# A nanobody's grip on an integron-associated effector binding protein

The starting design is a 121-residue nanobody that rests its CDR3 loop and part of its framework against the target, an integron-associated effector binding protein domain-containing protein. All structures here are modeled, and every gain or loss in binding is a prediction drawn from them rather than a measurement.

Target sequence: MANYTIEEKDSFVVLGFGTELKSDYTDYMGINKEKADFWHAVNEDGRLDALKAVATNDYIFIVNEAVNNKMMHYAGVLTDETLPEATRVIQFPKGEYVVVKGEAPTAEELANTVTGIAFGQALQEATDYAYVGGPNAAVVMDQQNGQVYGEMWIPVIKK

Starting nanobody: QVQLVESGGGMVQPGGSLRLSCAASGFTFDNSYDSWVRRAPGKGPEWVSTIGYDGSSTSYAESVEGRFTISRDNAKNTLYLQMNSLKPEDTALYYCAKPNPNPAWNAVVYWGQGTQVTVSS

In silico complex, binder last:
């Protein structure tokens, strides 16, 4: 049994930089390379620092969303502010979320772990709920003692 | 390029029937479960029905069970919703929602543009 919870959340917005994942959705290696290249770029070119400077907390959001039938991937933070025209505002709905908590030595491993548990097991076990779309996020929340802590948040609706 | 196109909506009197279709293209591998979702005016999305990839596992919202039937034709890559005994509260924009088949590394759900169903006397 996967460890997950159903949590109610108010609506919120994530401000992020994004990229389209252009690999075929079956191309695991291609998708992972595009994500890795994107995160390397936003970390090295100051975009992640710019997001952190306006964030209302220390959380980093790793967001996935289908927009106009394109796979979009974002690096974002929680904020009410805006940055110049290269950013996106990602709306997370008020409602119930499947939440999978985890920890790992790195943010990448954390994100992979909680995403895999959430989509590979927790959603299958949460039979009273459906994920029918909307943005989902792996949320990096804390780092202590060589471990990164966080959660996968998936908006769901009651069946 | 992934595309989903819903059709078959329209205006109907209470008690009437409609059959919705969702034609999917651009999927190289289709082992997903597919859903119908509706959005009534001024309301958030409401789950309607889900069908497994082989057509044998179906589930329905309480509000539509017994009246709606989900099905799929994998040879035509098309999802269907047969709606019988329609009520005014079924009035909504109906979408098909199709997750990518391998969500563990890329977790998105695709939607079409929707097809309008209006039930009024």
């Amino acid at each position: 049994m996967a460890n997950y919870t159903i949590e109610e959340k108010d609506s919120f917005v994530v401000l992020g930089f994004g990229t389209e994942l252009k690999s075929d959705y079956t191309d695991y290696m291609g998708i992972n390379k595009e994500k890795a290249d994107f995160w390397h770029a936003v970390n090295e070119d100051g975009r992640l620092d710019a997001l952190k400077a306006v964030a209302t907390n220390d959380y980093i959001f790793i967001v996935n969303e289908a927009v106009n039938n394109k796979m979009m991937h974002y690096a974002g933070v929680l904020t009410d502010e805006t940055l110049p025209e290269a950013t996106r505002v990602i709306q997370f709905p008020k409602g119930e979320y499947v939440v999978v908590k985890g920890e790992a030595p790195t943010a990448e491993e954390l994100a992979n772990t909680v995403t895999g548990i959430a989509f590979g097991q927790a959603l299958q076990e949460a039979t009273d709920y459906a994920y029918v779309g909307g943005p989902n996020a792996a949320v990096v929340m804390d780092q202590q003692n060589g471990q990164v802590y966080g959660e996968m948040w998936i908006p769901v609706i009651k069946k | 390029q992934v595309q989903l196109v819903e059709s078959g909506g329209g205006m109907v009197q209470p008690g009437g029937s409609l059959r919705l279709s969702c034609a999917a293209s651009g999927f190289t591998f289709d082992n997903s479960y597919d859903s119908w979702v509706r959005r009534a005016p001024g309301k958030g999305p409401e789950w309607v029905s889900t069908i497994g990839y082989d057509g044998s596992s179906t589930s329905y919202a309480e509000s539509v069970e017994g009246r709606f039937t989900i099905s799929r034709d994998n040879a035509k890559n098309t999802l269907y919703l047969q709606m019988n005994s329609l009520k005014p509260e079924d009035t909504a924009l109906y979408y098909c929602a199709k997750p990518n088949p391998n969500p563990a590394w890329n977790a998105v759900v695709y939607w079409g543009q929707g097809t309008q169903v209006t039930v009024s006397s």

Numbering runs sequentially along each chain, without an antibody scheme. Binder Val2, Phe27, Asn100 and Pro101 gather around the target's loop residue Tyr25. The middle of CDR3 meets the target's helices at Tyr28, Ile31, Lys35 and Phe119, and binder Val108 lies against the target strand from Asn64 to Ala66. Binder Val37, Val109 and Trp111 surround target Val132, while framework Trp47 covers target Ala130, Ile157 and Lys159.

## CDR3 across the helices and strands

Ser35→Pro/Ser59→Thr/Asn100→Thr/Ala104→Leu leaves predicted binding about level. In CDR3, Leu104 settles against target Gly116, which alanine only grazed, but Thr100 gives up the contact with target Tyr25. Position 35 in CDR1 still skims target Val132, and position 59 in CDR2 stays clear of the interface. The effects may cancel or may all be small. The start remains the working design, the one each new change is made on and compared with.

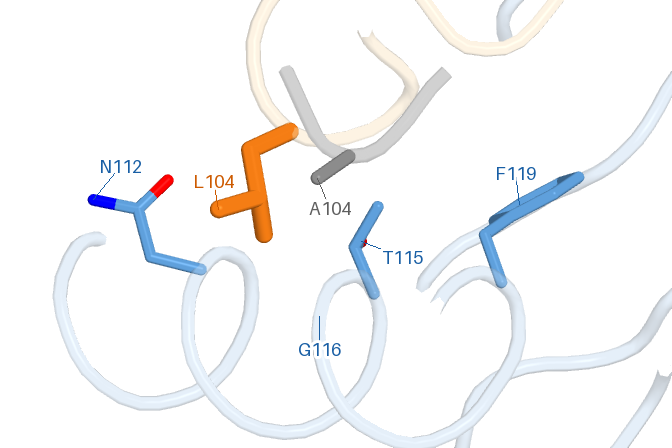
Ala104→Leu, with the old side chain in gray, the new one in orange, and target Asn112, Thr115, Gly116 and Phe119 in blue. In every panel, a dashed line is a polar contact in that particular model; the description keeps to bonds found in a majority of the models.

Trp105→Ile/Ala107→Leu/Val108→Lys/Val109→Met brings a large predicted loss. The original CDR3 residues span much of the site, from target Tyr28 and Phe119 to the Asn64 strand and the Val132 loop. The altered nanobody cannot be placed reliably, so its contacts are unknown. Putting a charged lysine where valine was packed could be costly, but no single change can be blamed.

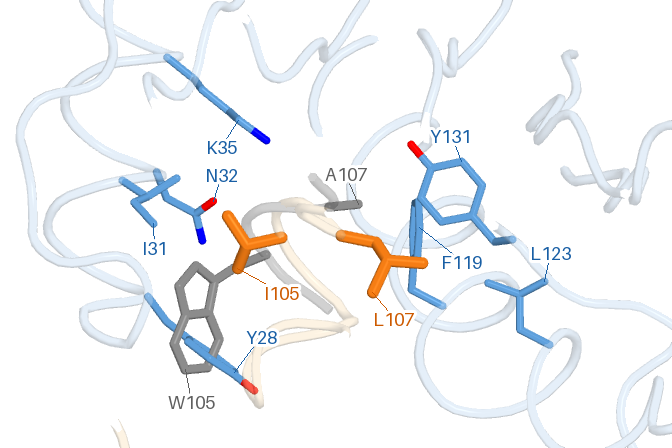
Trp105→Ile and Ala107→Leu, shown with target residues including Tyr28, Ile31, Lys35 and Phe119.

With Phe27→Tyr/Phe29→Tyr/Asn100→Gln/Asn106→Val, the result is a predicted loss. In CDR1, Phe27 leaned on target Tyr25 and Phe29 brushed it, whereas neither new tyrosine holds a contact. Binder Gln100 stays on Tyr25, and Val106 keeps target Met71 while trading target Ile31 for Leu21. Thinner coverage of Tyr25 is one possible cause.

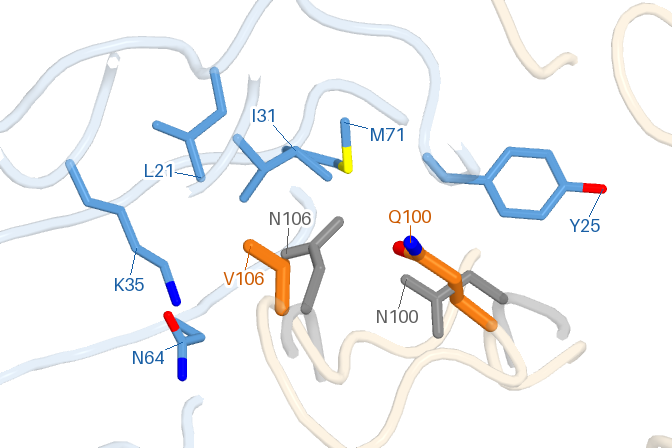
Asn106→Val and Asn100→Gln among target residues including Leu21, Tyr25, Ile31 and Met71.

Val108→Ile, on its own, produces a predicted loss. Valine sits against target Asn64, Glu65 and Ala66, and with isoleucine the model finds no dependable arrangement. Both side chains are hydrophobic and branch near the backbone, so the strand may simply leave little room for an extra carbon.

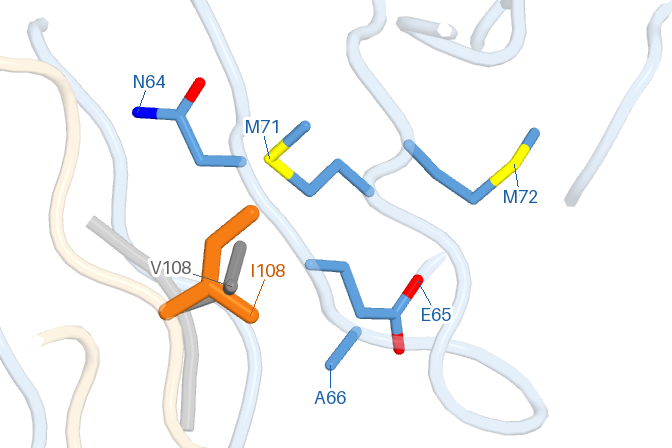
Val108→Ile beside target Asn64, Glu65, Ala66, Met71 and Met72.

For Asn102→Thr/Trp105→Ile/Asn106→Trp/Tyr110→Ser, the predicted loss is large. Beforehand, binder Asn102 just reaches target Thr26, Trp105 and Asn106 share target Ile31, and Tyr110 covers target Ala66 and Asn69. Afterward, the placement is too uncertain to read. Removing two aromatic side chains and adding another elsewhere probably reshapes the loop's binding face.

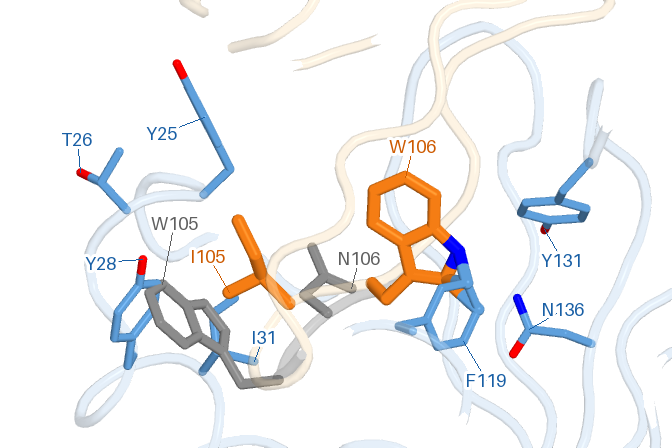
Trp105→Ile and Asn106→Trp, with target residues including Tyr28, Ile31, Phe119 and Tyr131.

Asn106→Arg makes little difference to predicted binding. Asparagine rested on target Ile31 and Met71, while arginine only skirts target Phe119 and Tyr131. Its neighbors may compensate: binder Ala104 meets target Tyr28, and binder Ala107 adds contact with target Asn64 and a backbone hydrogen bond to Tyr131. The start is still the working design.

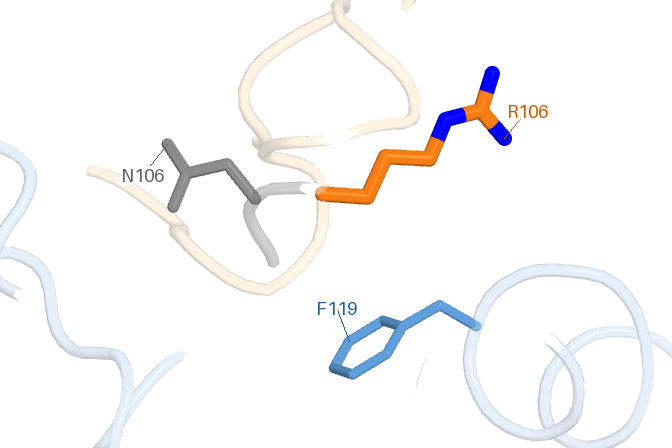
Asn106→Arg near target Phe119, with the old binder laid onto the new pose.

## Around the target's Tyr25 loop

Phe29→Ser/Asn100→Val/Asn102→Phe/Trp105→Gly yields a predicted gain. Where Asn102 hardly reached the target, Phe102 lies against target Lys35, Asn64 and Met71. An aromatic ring suits both methionine and the hydrocarbon stem of lysine. Gly105 surrenders tryptophan's contacts with target Tyr28, Ile31 and Lys35, but binder Pro103 takes over at Tyr28. Val100 keeps hold of target Tyr25 as binder Pro101 eases off it, and Ser29 has no stable partner.

Losing the tryptophan may let the loop resettle around the phenylalanine, though this design cannot separate their contributions. All four changes enter the working design.

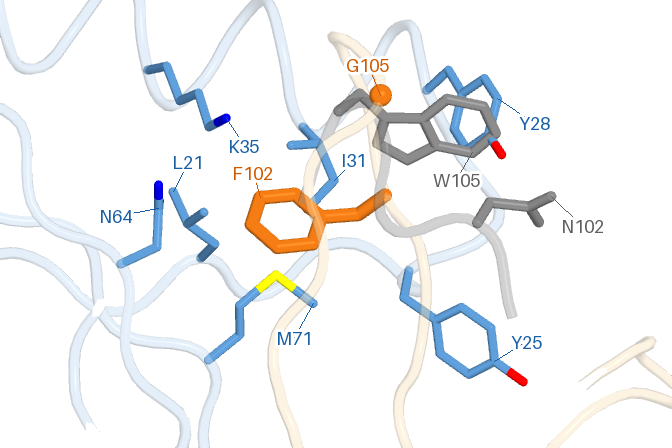
Trp105→Gly and Asn102→Phe, with target residues including Tyr28, Ile31, Lys35, Asn64 and Met71.

Pro101→Met gives a predicted gain and is carried forward. Proline only brushed target Tyr25, and methionine touches both it and target Phe119 just as lightly, so contacts explain little. Releasing proline's constraint on the backbone might help neighboring residues fit.

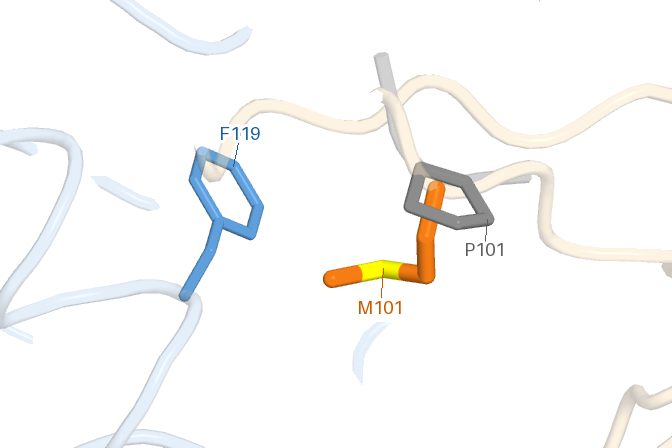
Pro101→Met near target Phe119.

Val100→Glu leads to a large predicted loss. Valine lay against target Tyr25, and the glutamate design has no trustworthy bound position. Designs with asparagine, threonine or glutamine here could all be placed, which suggests that the negative charge matters more than polarity alone.

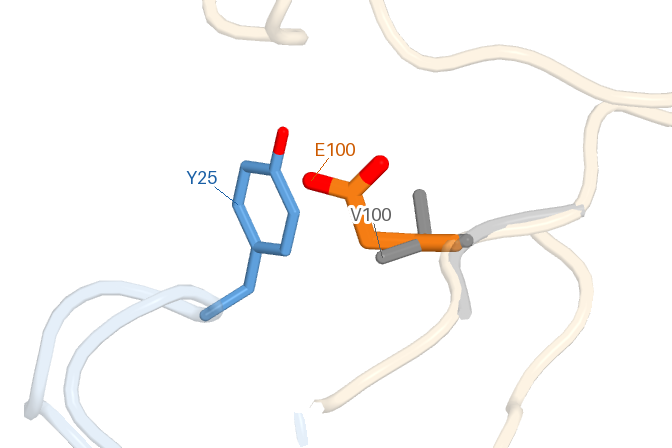
Val100→Glu beside target Tyr25.

## The far side of CDR3

The change Tyr110→Trp comes with a large predicted loss. The bigger ring retains target Ala66 and Asn69 and also reaches target Lys70 and Met71. Elsewhere, however, contacts present in the working design disappear: binder Val2 leaves target Asn69, and binder Thr28 loses both its hydrogen bond to target Asp24 and its contact with target Thr26. The added bulk may shift the nanobody, improving local packing at the expense of CDR1.

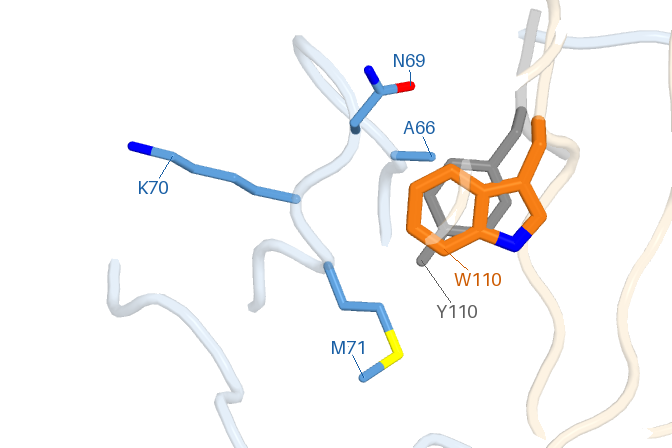
Tyr110→Trp with target Ala66, Asn69, Lys70 and Met71.

Ala107→Val earns a predicted gain and joins the working design. Valine preserves alanine's contact with target Phe119 and its backbone hydrogen bond to target Asn136, and extends to target Tyr131. Its two extra methyl groups plausibly fill space beside these aromatic rings. Nearby, binder Pro103 gains a backbone hydrogen bond to target Lys35, while binder Asn106 meets target Asn64 and hydrogen bonds to Asn136.

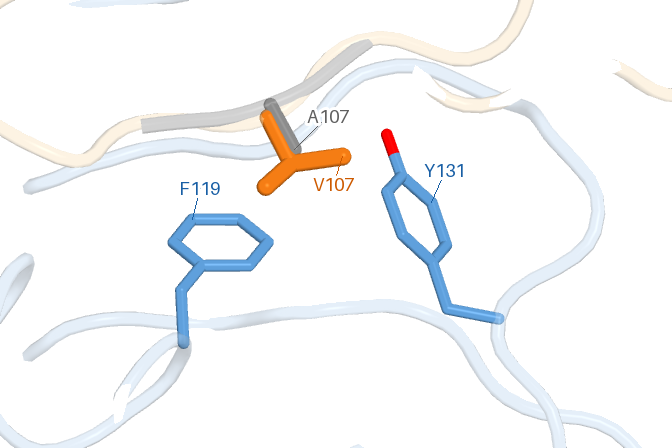
Ala107→Val beside target Phe119 and Tyr131.

## CDR1 and the Phe119 helix

Phe27→Gly causes a large predicted loss. In this working design the phenylalanine only grazes target Tyr25, as does glycine. Yet binder Val2 and Thr28 again lose their contacts with target Asn69, Asp24 and Thr26, and new packing on target Ile31 and Val132 does not rescue the design. The ring may support CDR1's shape in a way that flexible glycine cannot.

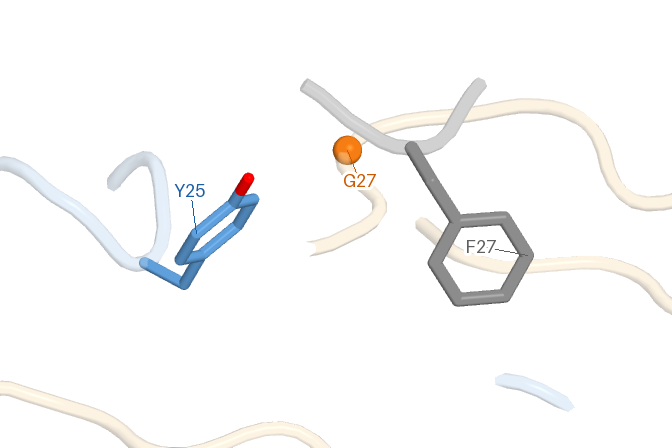
Phe27→Gly near target Tyr25.

After Ala104→Pro, predicted binding is essentially unchanged. Alanine sat at the fringe of target Lys35, Asn112 and Thr115, and proline makes firmer contact with Asn112. The loop seems to tolerate a rigid residue here without benefiting from it, and the working design keeps alanine.

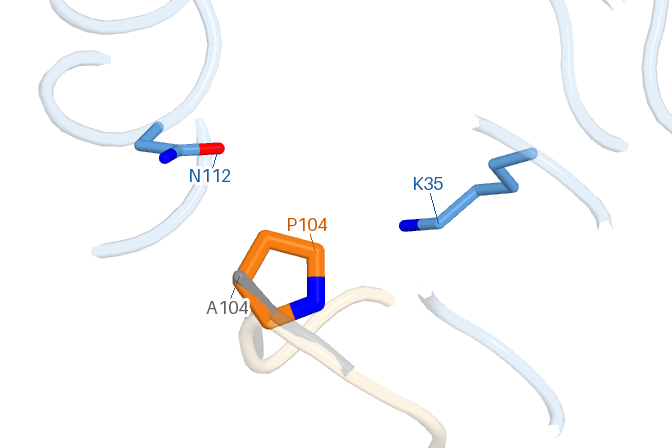
Ala104→Pro with target Lys35 and Asn112.

Met101→Trp results in a large predicted loss. Methionine by now only skims target Tyr25, whereas tryptophan presses on target Phe119. The same contacts from binder Val2 and Thr28 vanish, suggesting that making room for the ring pulls that edge of the nanobody away.

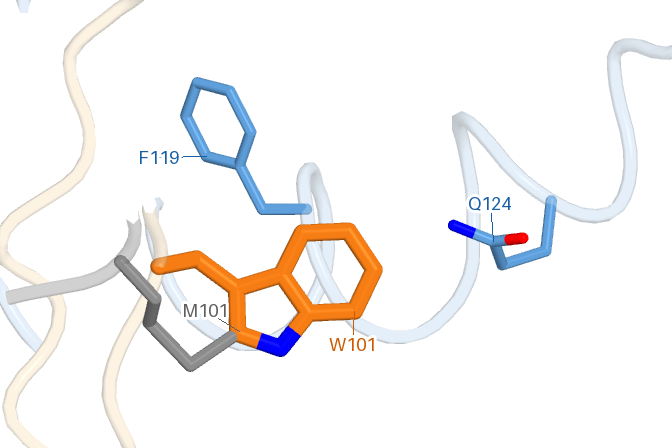
Met101→Trp near target Phe119 and Gln124.

Val107→Asn shows a large predicted loss. Asparagine keeps target Phe119 and the backbone hydrogen bond to target Asn136, but lets go of target Tyr131. Binder Phe102 also loses target Asn64, and binder Pro103 loses target Ile31 and its bond to target Lys35. Asparagine is close to valine in size, so the likely problem is a polar amide beside a hydrophobic patch.

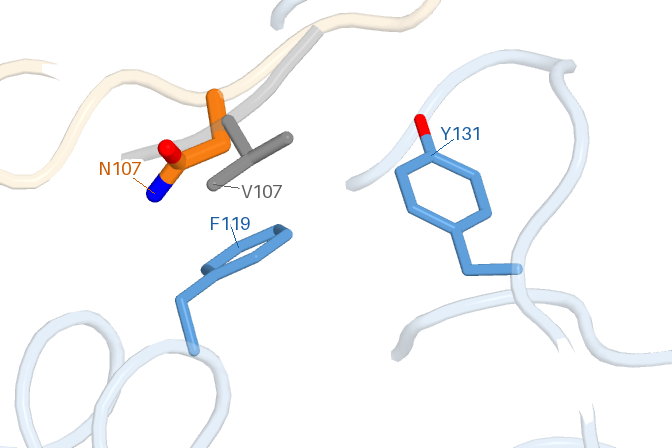
Val107→Asn beside target Phe119 and Tyr131.

## The whole interface

The best design of the series carries Phe29→Ser/Asn100→Val/Pro101→Met/Asn102→Phe/Trp105→Gly/Ala107→Val. It shows a large predicted gain over the start, and its interface is modeled with confidence.

Its sequence: QVQLVESGGGMVQPGGSLRLSCAASGFTSDNSYDSWVRRAPGKGPEWVSTIGYDGSSTSYAESVEGRFTISRDNAKNTLYLQMNSLKPEDTALYYCAKPVMFPAGNVVVYWGQGTQVTVSS

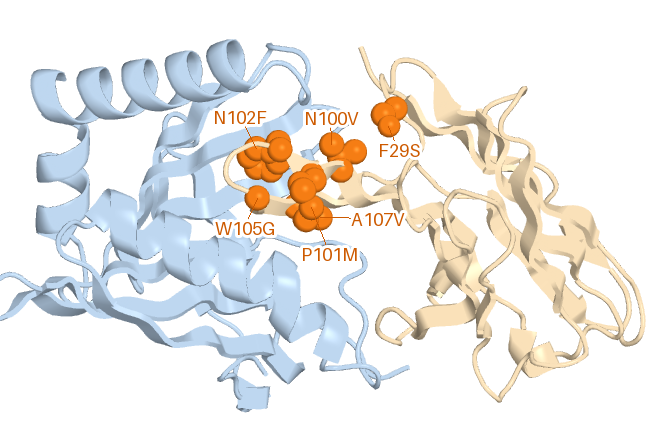
The whole final complex, with the target in pale blue, the binder in pale orange, and side chains that differ from the start as orange spheres.

The predictions favor a CDR3 with closely fitted hydrophobic side chains: valine at 107 against target Phe119 and Tyr131, valine rather than isoleucine at 108 on the strand, and an uncharged residue such as valine at 100 against target Tyr25. They favor phenylalanine at 102 and glycine at 105 as part of a group of changes, and methionine over proline at 101. Positions 104 and 106 appear more forgiving.

Hydrogen bonds tie this loop to target Lys35 and Asn136. On its flanks, binder Thr28 and Ser29 hold the target's Tyr25 loop, and binder Tyr110 covers target Ala66 and Asn69. Binder Val37, Trp47 and Val109 lie along the target's Val132 loop, though none is tested alone.

The predictions argue against glutamate at 100, asparagine at 107, glycine at 27, and tryptophan at 101 or 110. They favor added bulk only where it fits without loosening the rest of the interface.